# Tuning an antibody against a DUF4911 protein

The target is a DUF4911 domain-containing protein from the Cyanobacteriota/Melainabacteria group.

Target sequence: MDSFEVFLRVRKEDIVFICPYFEAFAGLVAIRTPKPEAGDFATIKLMISPDFKEDFNQLLASLKRKLNFEITEPPQA

Starting antibody Fv, with heavy (HC) and light (LC) chains each numbered sequentially: VH: QITLKESGPTLVKPTQTLTLTCTFSGFSASNPLIILSWIRQPPGKALEWLASIISKDQKFYNPSLKSRLTVTKDTSKNQVVLTMTNMDPVDTATYYCARMDNHVFDYWGQGTLVTVSS VL: DIQMTQSPSSLSTSVGDRVTITCRASQDISLFLAWYQQKPGKAPKLLIYDADILQSGVASRFSGSGSGTDFTFTISSLQPEDVATYFCQQYASLHRTFGQGTKLEIK

All structures and outcomes here are computed predictions, and none has been tested by experiment.

## Around target Phe17, Tyr21 and Ala26

Q: LC Ile29, in CDR-L1, only grazes target Phe17. Is the LC Ile29 to Val variant predicted to gain or lose affinity compared with the starting design?

A: Neither; predicted affinity is conserved, and the starting design remains the incumbent, the best so far. Valine grazes the same ring, so the missing methyl group probably contributed little.

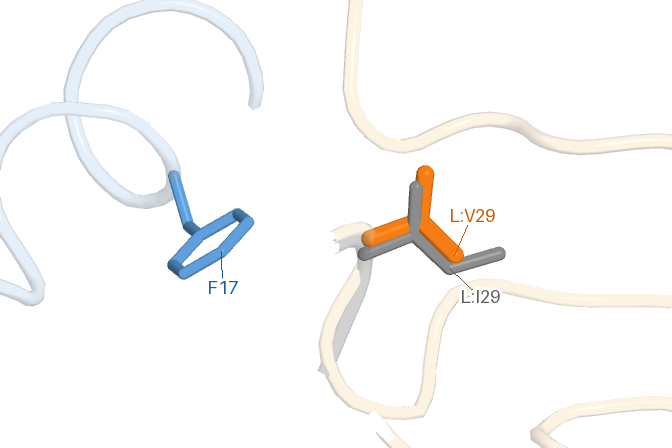
LC Ile29 to Val beside target Phe17, with the old side chain gray, the new one orange and target residues blue. Dashes in these pictures mark polar contacts in a single prediction; the text follows the consensus of the predictions, so the two can differ.

Q: HC His103, in CDR-H3, hydrogen-bonds to the backbone of target Tyr21 and rests against Tyr21 and Phe25. Would the HC His103 to Met variant bind less well than the incumbent?

A: Yes, it is predicted to bind less well. It cannot be placed reliably on the target. Methionine lacks histidine's flat ring and polar nitrogens, which probably suit this aromatic patch and its accessible backbone.

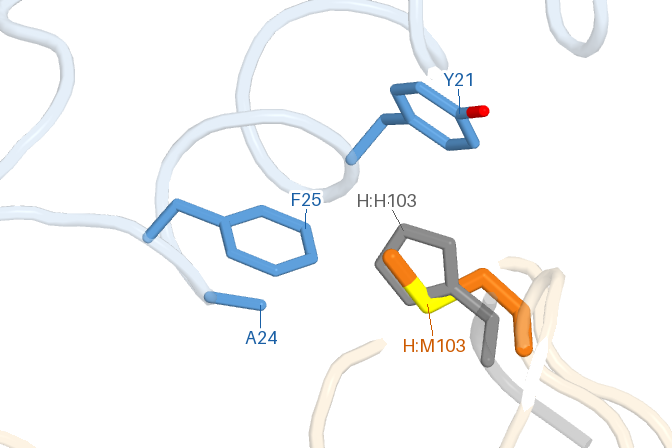
HC His103 to Met with target Tyr21, Ala24 and Phe25.

Q: HC Gln58, in CDR-H2, hydrogen-bonds to the backbone of target Ala26 and touches Ala26 and Leu28 in the same loop. How does HC Gln58 to Ala affect the binder?

A: It probably outperforms the incumbent, and it is carried forward. Alanine merely brushes target Ala26 and Gly27. HC Leu33 and HC Ile54 now reach target Leu28, and HC Met100 reaches target Phe25. Meanwhile HC Pro32 leaves target Phe52, and HC Leu33 leaves target Phe25 and Asp55. A smaller side chain may let the surfaces settle in a way that outweighs the lost bond.

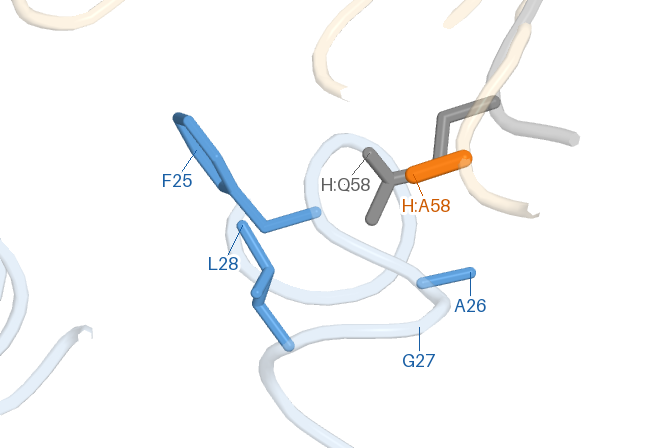
HC Gln58 to Ala with target Phe25, Ala26, Gly27 and Leu28.

## CDR-H3 and the helix bearing target Ser62

Q: HC Asn102 hydrogen-bonds to target Tyr21 and Ser62 and lies against Leu59. Does HC Asn102 to Ile make the antibody bind better?

A: No, predicted binding is far worse. No dependable binding geometry emerges. Isoleucine's side chain cannot form hydrogen bonds, and its branched shape may also fit poorly here.

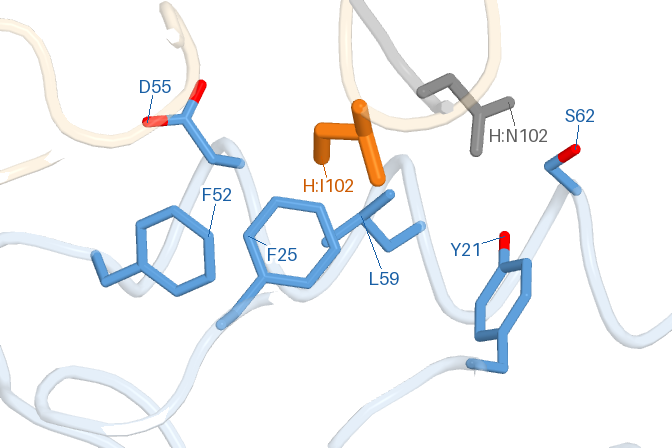
HC Asn102 to Ile, laid onto the earlier design's pose, with target residues including Tyr21, Leu59 and Ser62.

Q: HC Asp101 has no consistent contact with the target. Would swapping the incumbent for the HC Asp101 to Tyr variant improve the binder?

A: Yes, it is a predicted improvement and becomes the incumbent. Tyrosine hydrogen-bonds to target Gln58, plausibly because it reaches farther than aspartate. The neighboring contacts that shifted with HC Ala58 also revert: HC Pro32 and HC Leu33 recover their earlier partners, while the added contacts with target Leu28 and Phe25 disappear.

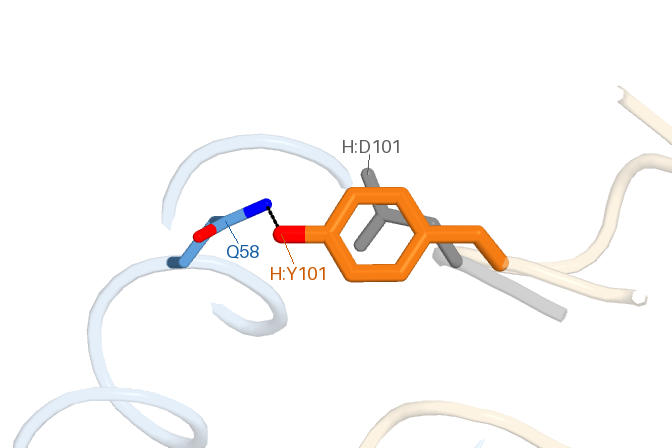
HC Asp101 to Tyr with target Gln58.

## Around target Phe17 and Gln58

Q: LC Ile29 still makes only glancing contact with target Phe17. Does the LC Ile29 to Leu variant lose affinity?

A: No, predicted affinity is preserved, and the incumbent stays. Leucine touches the ring just as lightly. Together with valine, this suggests that the exact aliphatic shape matters little here.

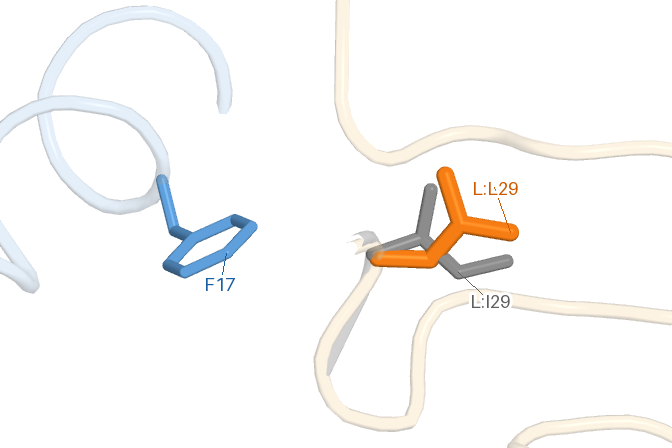
LC Ile29 to Leu with target Phe17.

Q: LC Phe32, in CDR-L1, nestles among target Phe17, Tyr21, Leu63 and Lys66. Does the LC Phe32 to Trp variant gain or lose affinity compared with the incumbent?

A: It loses a great deal of predicted affinity. Its position on the target is uncertain, so no new contacts can be assigned. The larger indole ring probably overfills a space that accommodates phenylalanine.

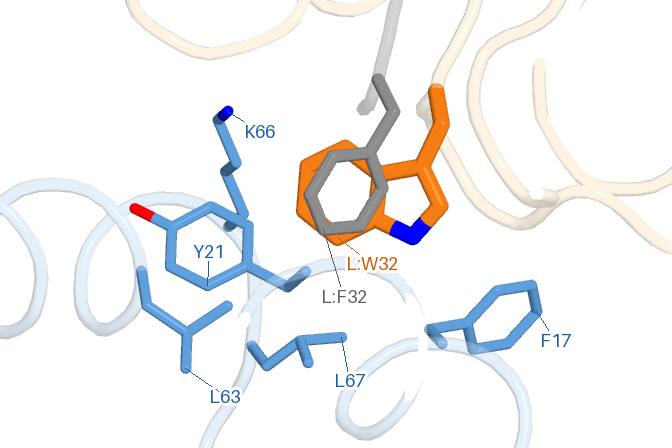
LC Phe32 to Trp with target Phe17, Tyr21, Leu63, Lys66 and Leu67.

Q: LC Ser30, also in CDR-L1, sits against target Phe17. Would the LC Ser30 to Leu variant bind less well than the incumbent?

A: Yes, it is expected to bind far less well. Leucine keeps target Phe17 and adds Leu67, while LC Leu94 gains target Pro20. These added contacts do not explain the drop, though the site may need a small or polar residue.

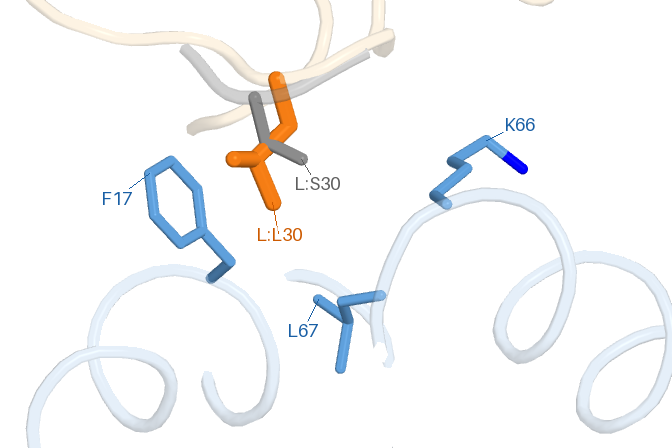
LC Ser30 to Leu with target Phe17, Lys66 and Leu67.

Q: HC Tyr101, in CDR-H3, hydrogen-bonds to target Gln58. How does HC Tyr101 to Ser affect the binder?

A: It probably underperforms the incumbent by a wide margin. Serine makes no lasting target contact, HC Pro32 loses target Phe52, and HC Leu33 loses target Phe25 and Leu59. New contacts fail to compensate: HC Ile54 with target Leu28, HC Asn102 with target Leu59, and a hydrogen bond from LC Asp50 to target Ser62. Both serine and aspartate trail tyrosine, suggesting that its reach or bulk matters.

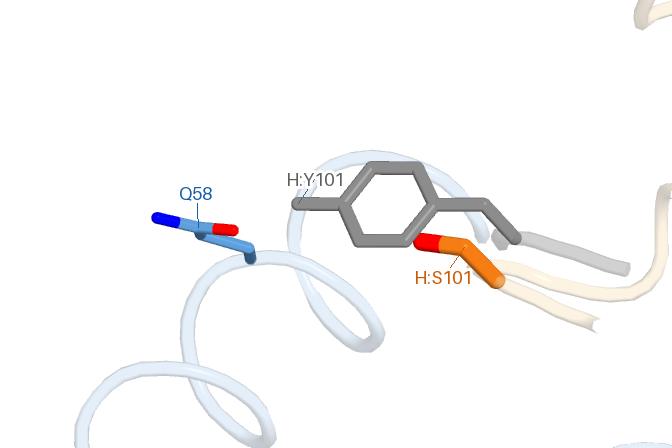
HC Tyr101 to Ser with target Gln58.

Q: LC Ala92, in CDR-L3, rests on target Phe17. Does LC Ala92 to Tyr make the antibody bind better?

A: No, modelled binding is much worse. The variant has no trustworthy placement on the target. A large ring may be hard to accommodate where alanine meets target Phe17.

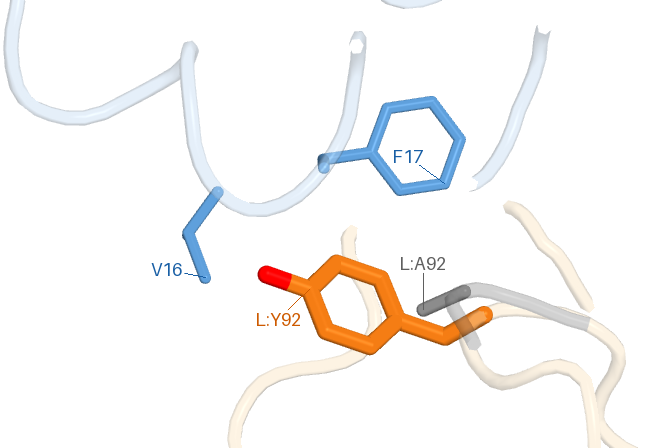
LC Ala92 to Tyr with target Val16 and Phe17.

## From target Val16 to the Ala26 loop

Q: HC Ile54, in CDR-H2, leans on target Phe25. Would replacing the incumbent with the HC Ile54 to Asn variant improve the binder?

A: Yes, it is a large predicted improvement, and the mutation joins HC Ala58 and HC Tyr101 in the incumbent. Asparagine hydrogen-bonds to the backbone of target Ala24 and Ala26. HC Lys56 gains target Gly27 and Leu28, and HC Ala58 settles against target Ala26, although HC Leu33 loses target Phe25 and Phe52. Where a helix ends, backbone groups often lack partners, so an amide probably suits this spot better than a hydrocarbon.

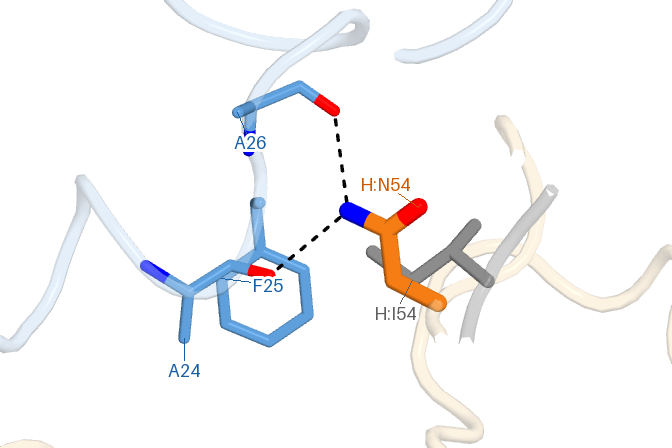
HC Ile54 to Asn with target Ala24, Phe25 and Ala26.

Q: LC Asp28, in CDR-L1, lies against target Phe17. Does the LC Asp28 to Val variant lose affinity?

A: No, computed affinity is preserved, and the incumbent is unchanged. Valine only skims the ring, suggesting that neither the charge nor the closer contact contributes much.

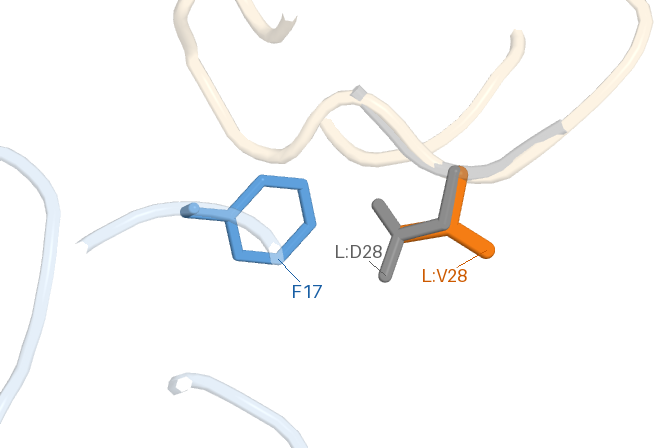
LC Asp28 to Val with target Phe17.

Q: LC Ala92 still contacts target Phe17 now that the incumbent carries HC Asn54. In this background, does the LC Ala92 to Tyr variant gain or lose affinity?

A: It loses predicted affinity, again heavily. This time tyrosine is placed against target Val16, Phe17 and Pro20 and hydrogen-bonds to the Val16 backbone, while HC Ala58 loses target Ala26. The contacts alone do not account for so large a loss, but making room for the ring may disturb the wider fit.

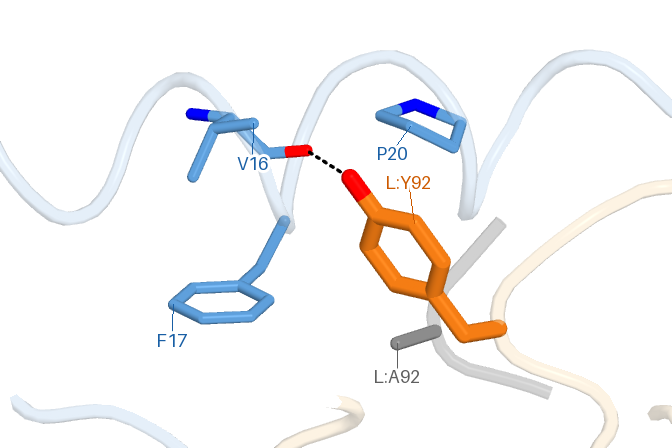
LC Ala92 to Tyr with target Val16, Phe17 and Pro20.

## Target Glu23 and the helix from Asp55 to Lys66

Q: LC Asp52, in CDR-L2, forms a salt bridge with target Arg65. Would the LC Asp52 to Trp variant bind less well than the incumbent?

A: No, it is predicted to bind about as well, though it is not adopted. Tryptophan finds no stable partner on the target. The salt bridge appears dispensable, perhaps because water competes for these charges.

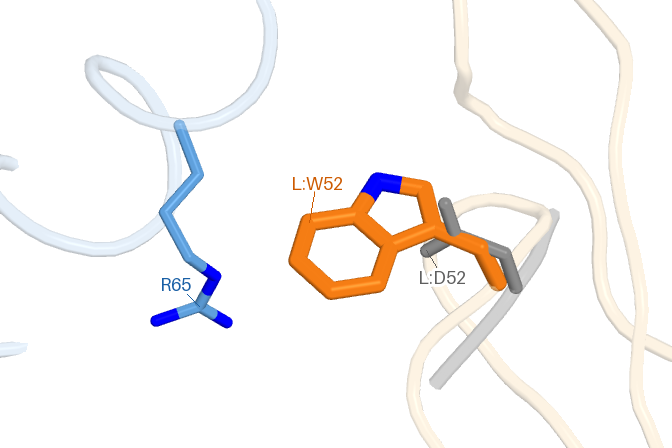
LC Asp52 to Trp with target Arg65.

Q: HC Phe60, in CDR-H2, covers target Glu23 and Ala24. How does HC Phe60 to Tyr affect the binder?

A: It probably matches the incumbent, which stays. Tyrosine keeps those contacts and adds hydrogen bonds to the backbone of target Glu23, Ala24 and Ala26. The bonds may only repay the cost of stripping water from the hydroxyl.

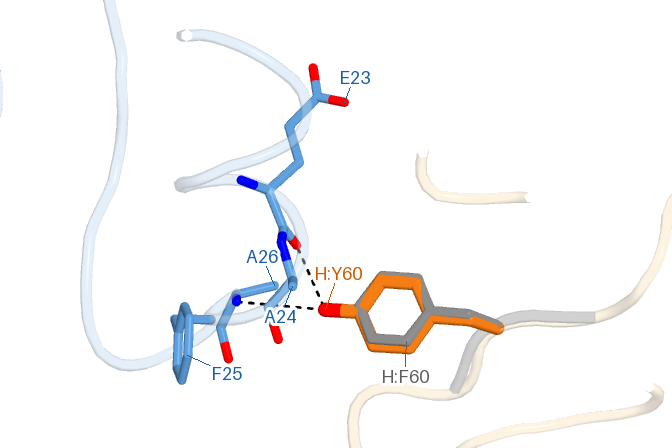
HC Phe60 to Tyr with target Glu23, Ala24, Phe25 and Ala26.

Q: HC Leu33, in CDR-H1, lies along target Asp55, Gln58 and Leu59. Does HC Leu33 to Met make the antibody bind better?

A: No, predicted binding stays about the same, and leucine is retained. Methionine touches the same residues. HC Asn102 gains a hydrogen bond to target Ser62, while HC Pro32 loses target Asp55. Either hydrophobic side chain seems able to fill the space.

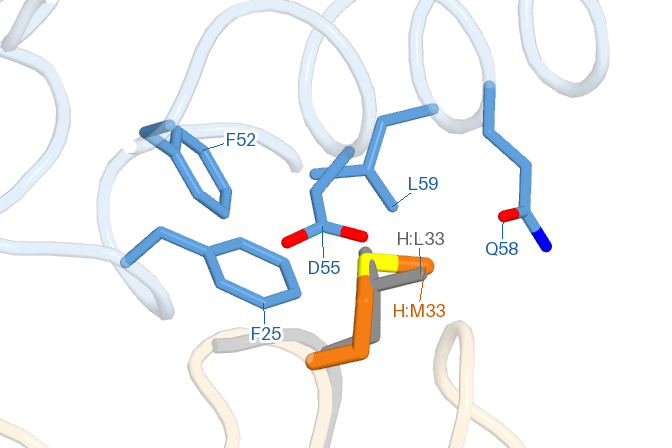
HC Leu33 to Met with target Phe25, Phe52, Asp55, Gln58 and Leu59.

Q: LC Asp50, in CDR-L2, forms salt bridges with target Arg65 and Lys66 and presses against that lysine. Would swapping the incumbent for the LC Asp50 to Ile variant improve the binder?

A: No, it is a predicted setback. Isoleucine still touches target Lys66 but cannot pair with either positive charge, which probably explains the loss.

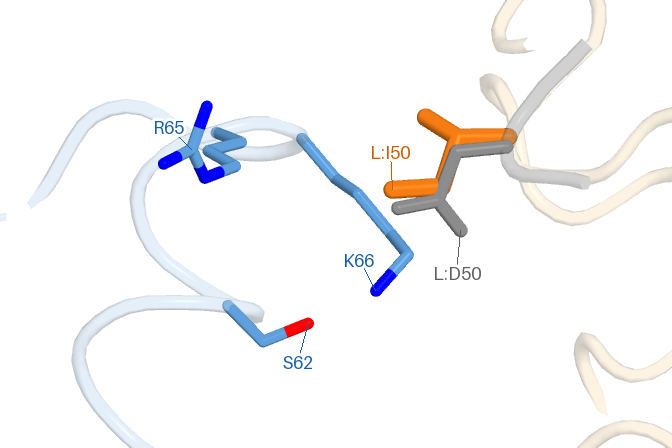
LC Asp50 to Ile with target Ser62, Arg65 and Lys66.

## The whole interface

The best design combines HC Gln58 to Ala, HC Asp101 to Tyr and HC Ile54 to Asn. It is predicted to be far better than the starting design, and its interface is modelled with confidence.

Final sequence: VH: QITLKESGPTLVKPTQTLTLTCTFSGFSASNPLIILSWIRQPPGKALEWLASINSKDAKFYNPSLKSRLTVTKDTSKNQVVLTMTNMDPVDTATYYCARMYNHVFDYWGQGTLVTVSS VL: DIQMTQSPSSLSTSVGDRVTITCRASQDISLFLAWYQQKPGKAPKLLIYDADILQSGVASRFSGSGSGTDFTFTISSLQPEDVATYFCQQYASLHRTFGQGTKLEIK

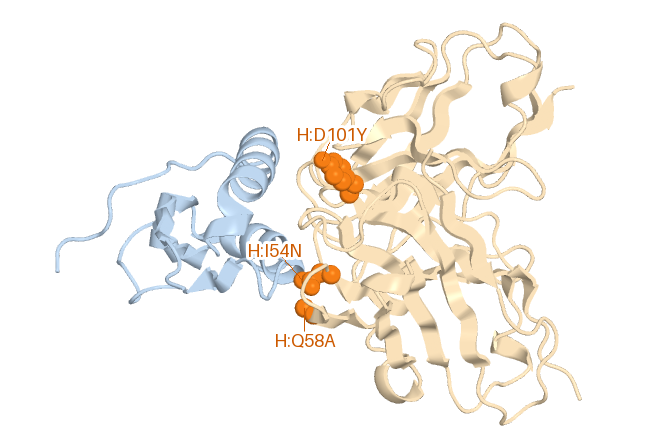
The final complex, with the target pale blue, the binder pale orange and side chains that differ from the start as orange spheres.

Around target Ala24 to Leu28, the predictions favor an amide at HC 54 that can bond to the backbone, with a small residue at HC 58. In CDR-H3 they favor histidine over methionine at HC 103, against target Tyr21 and Phe25. They also prefer tyrosine to short polar residues at HC 101 and asparagine to isoleucine at HC 102, although neither position shows a steady target contact in the final complex.

Around target Phe17, they favor phenylalanine at LC 32, with small residues at LC 30 and LC 92. Facing target Arg65 and Lys66, they favor a negative charge at LC 50. Hydrophobic contact at HC 33 and aromatic contact at HC 60 tolerate conservative mutations, and LC 28, LC 29 and LC 52 are indifferent to those tried.

The predictions argue against adding bulk at LC 30, LC 32 or LC 92, and against replacing the polar groups at HC 102, HC 103 or LC 50 with hydrophobic ones. On this target, extra contacts alone are no assurance of better predicted binding.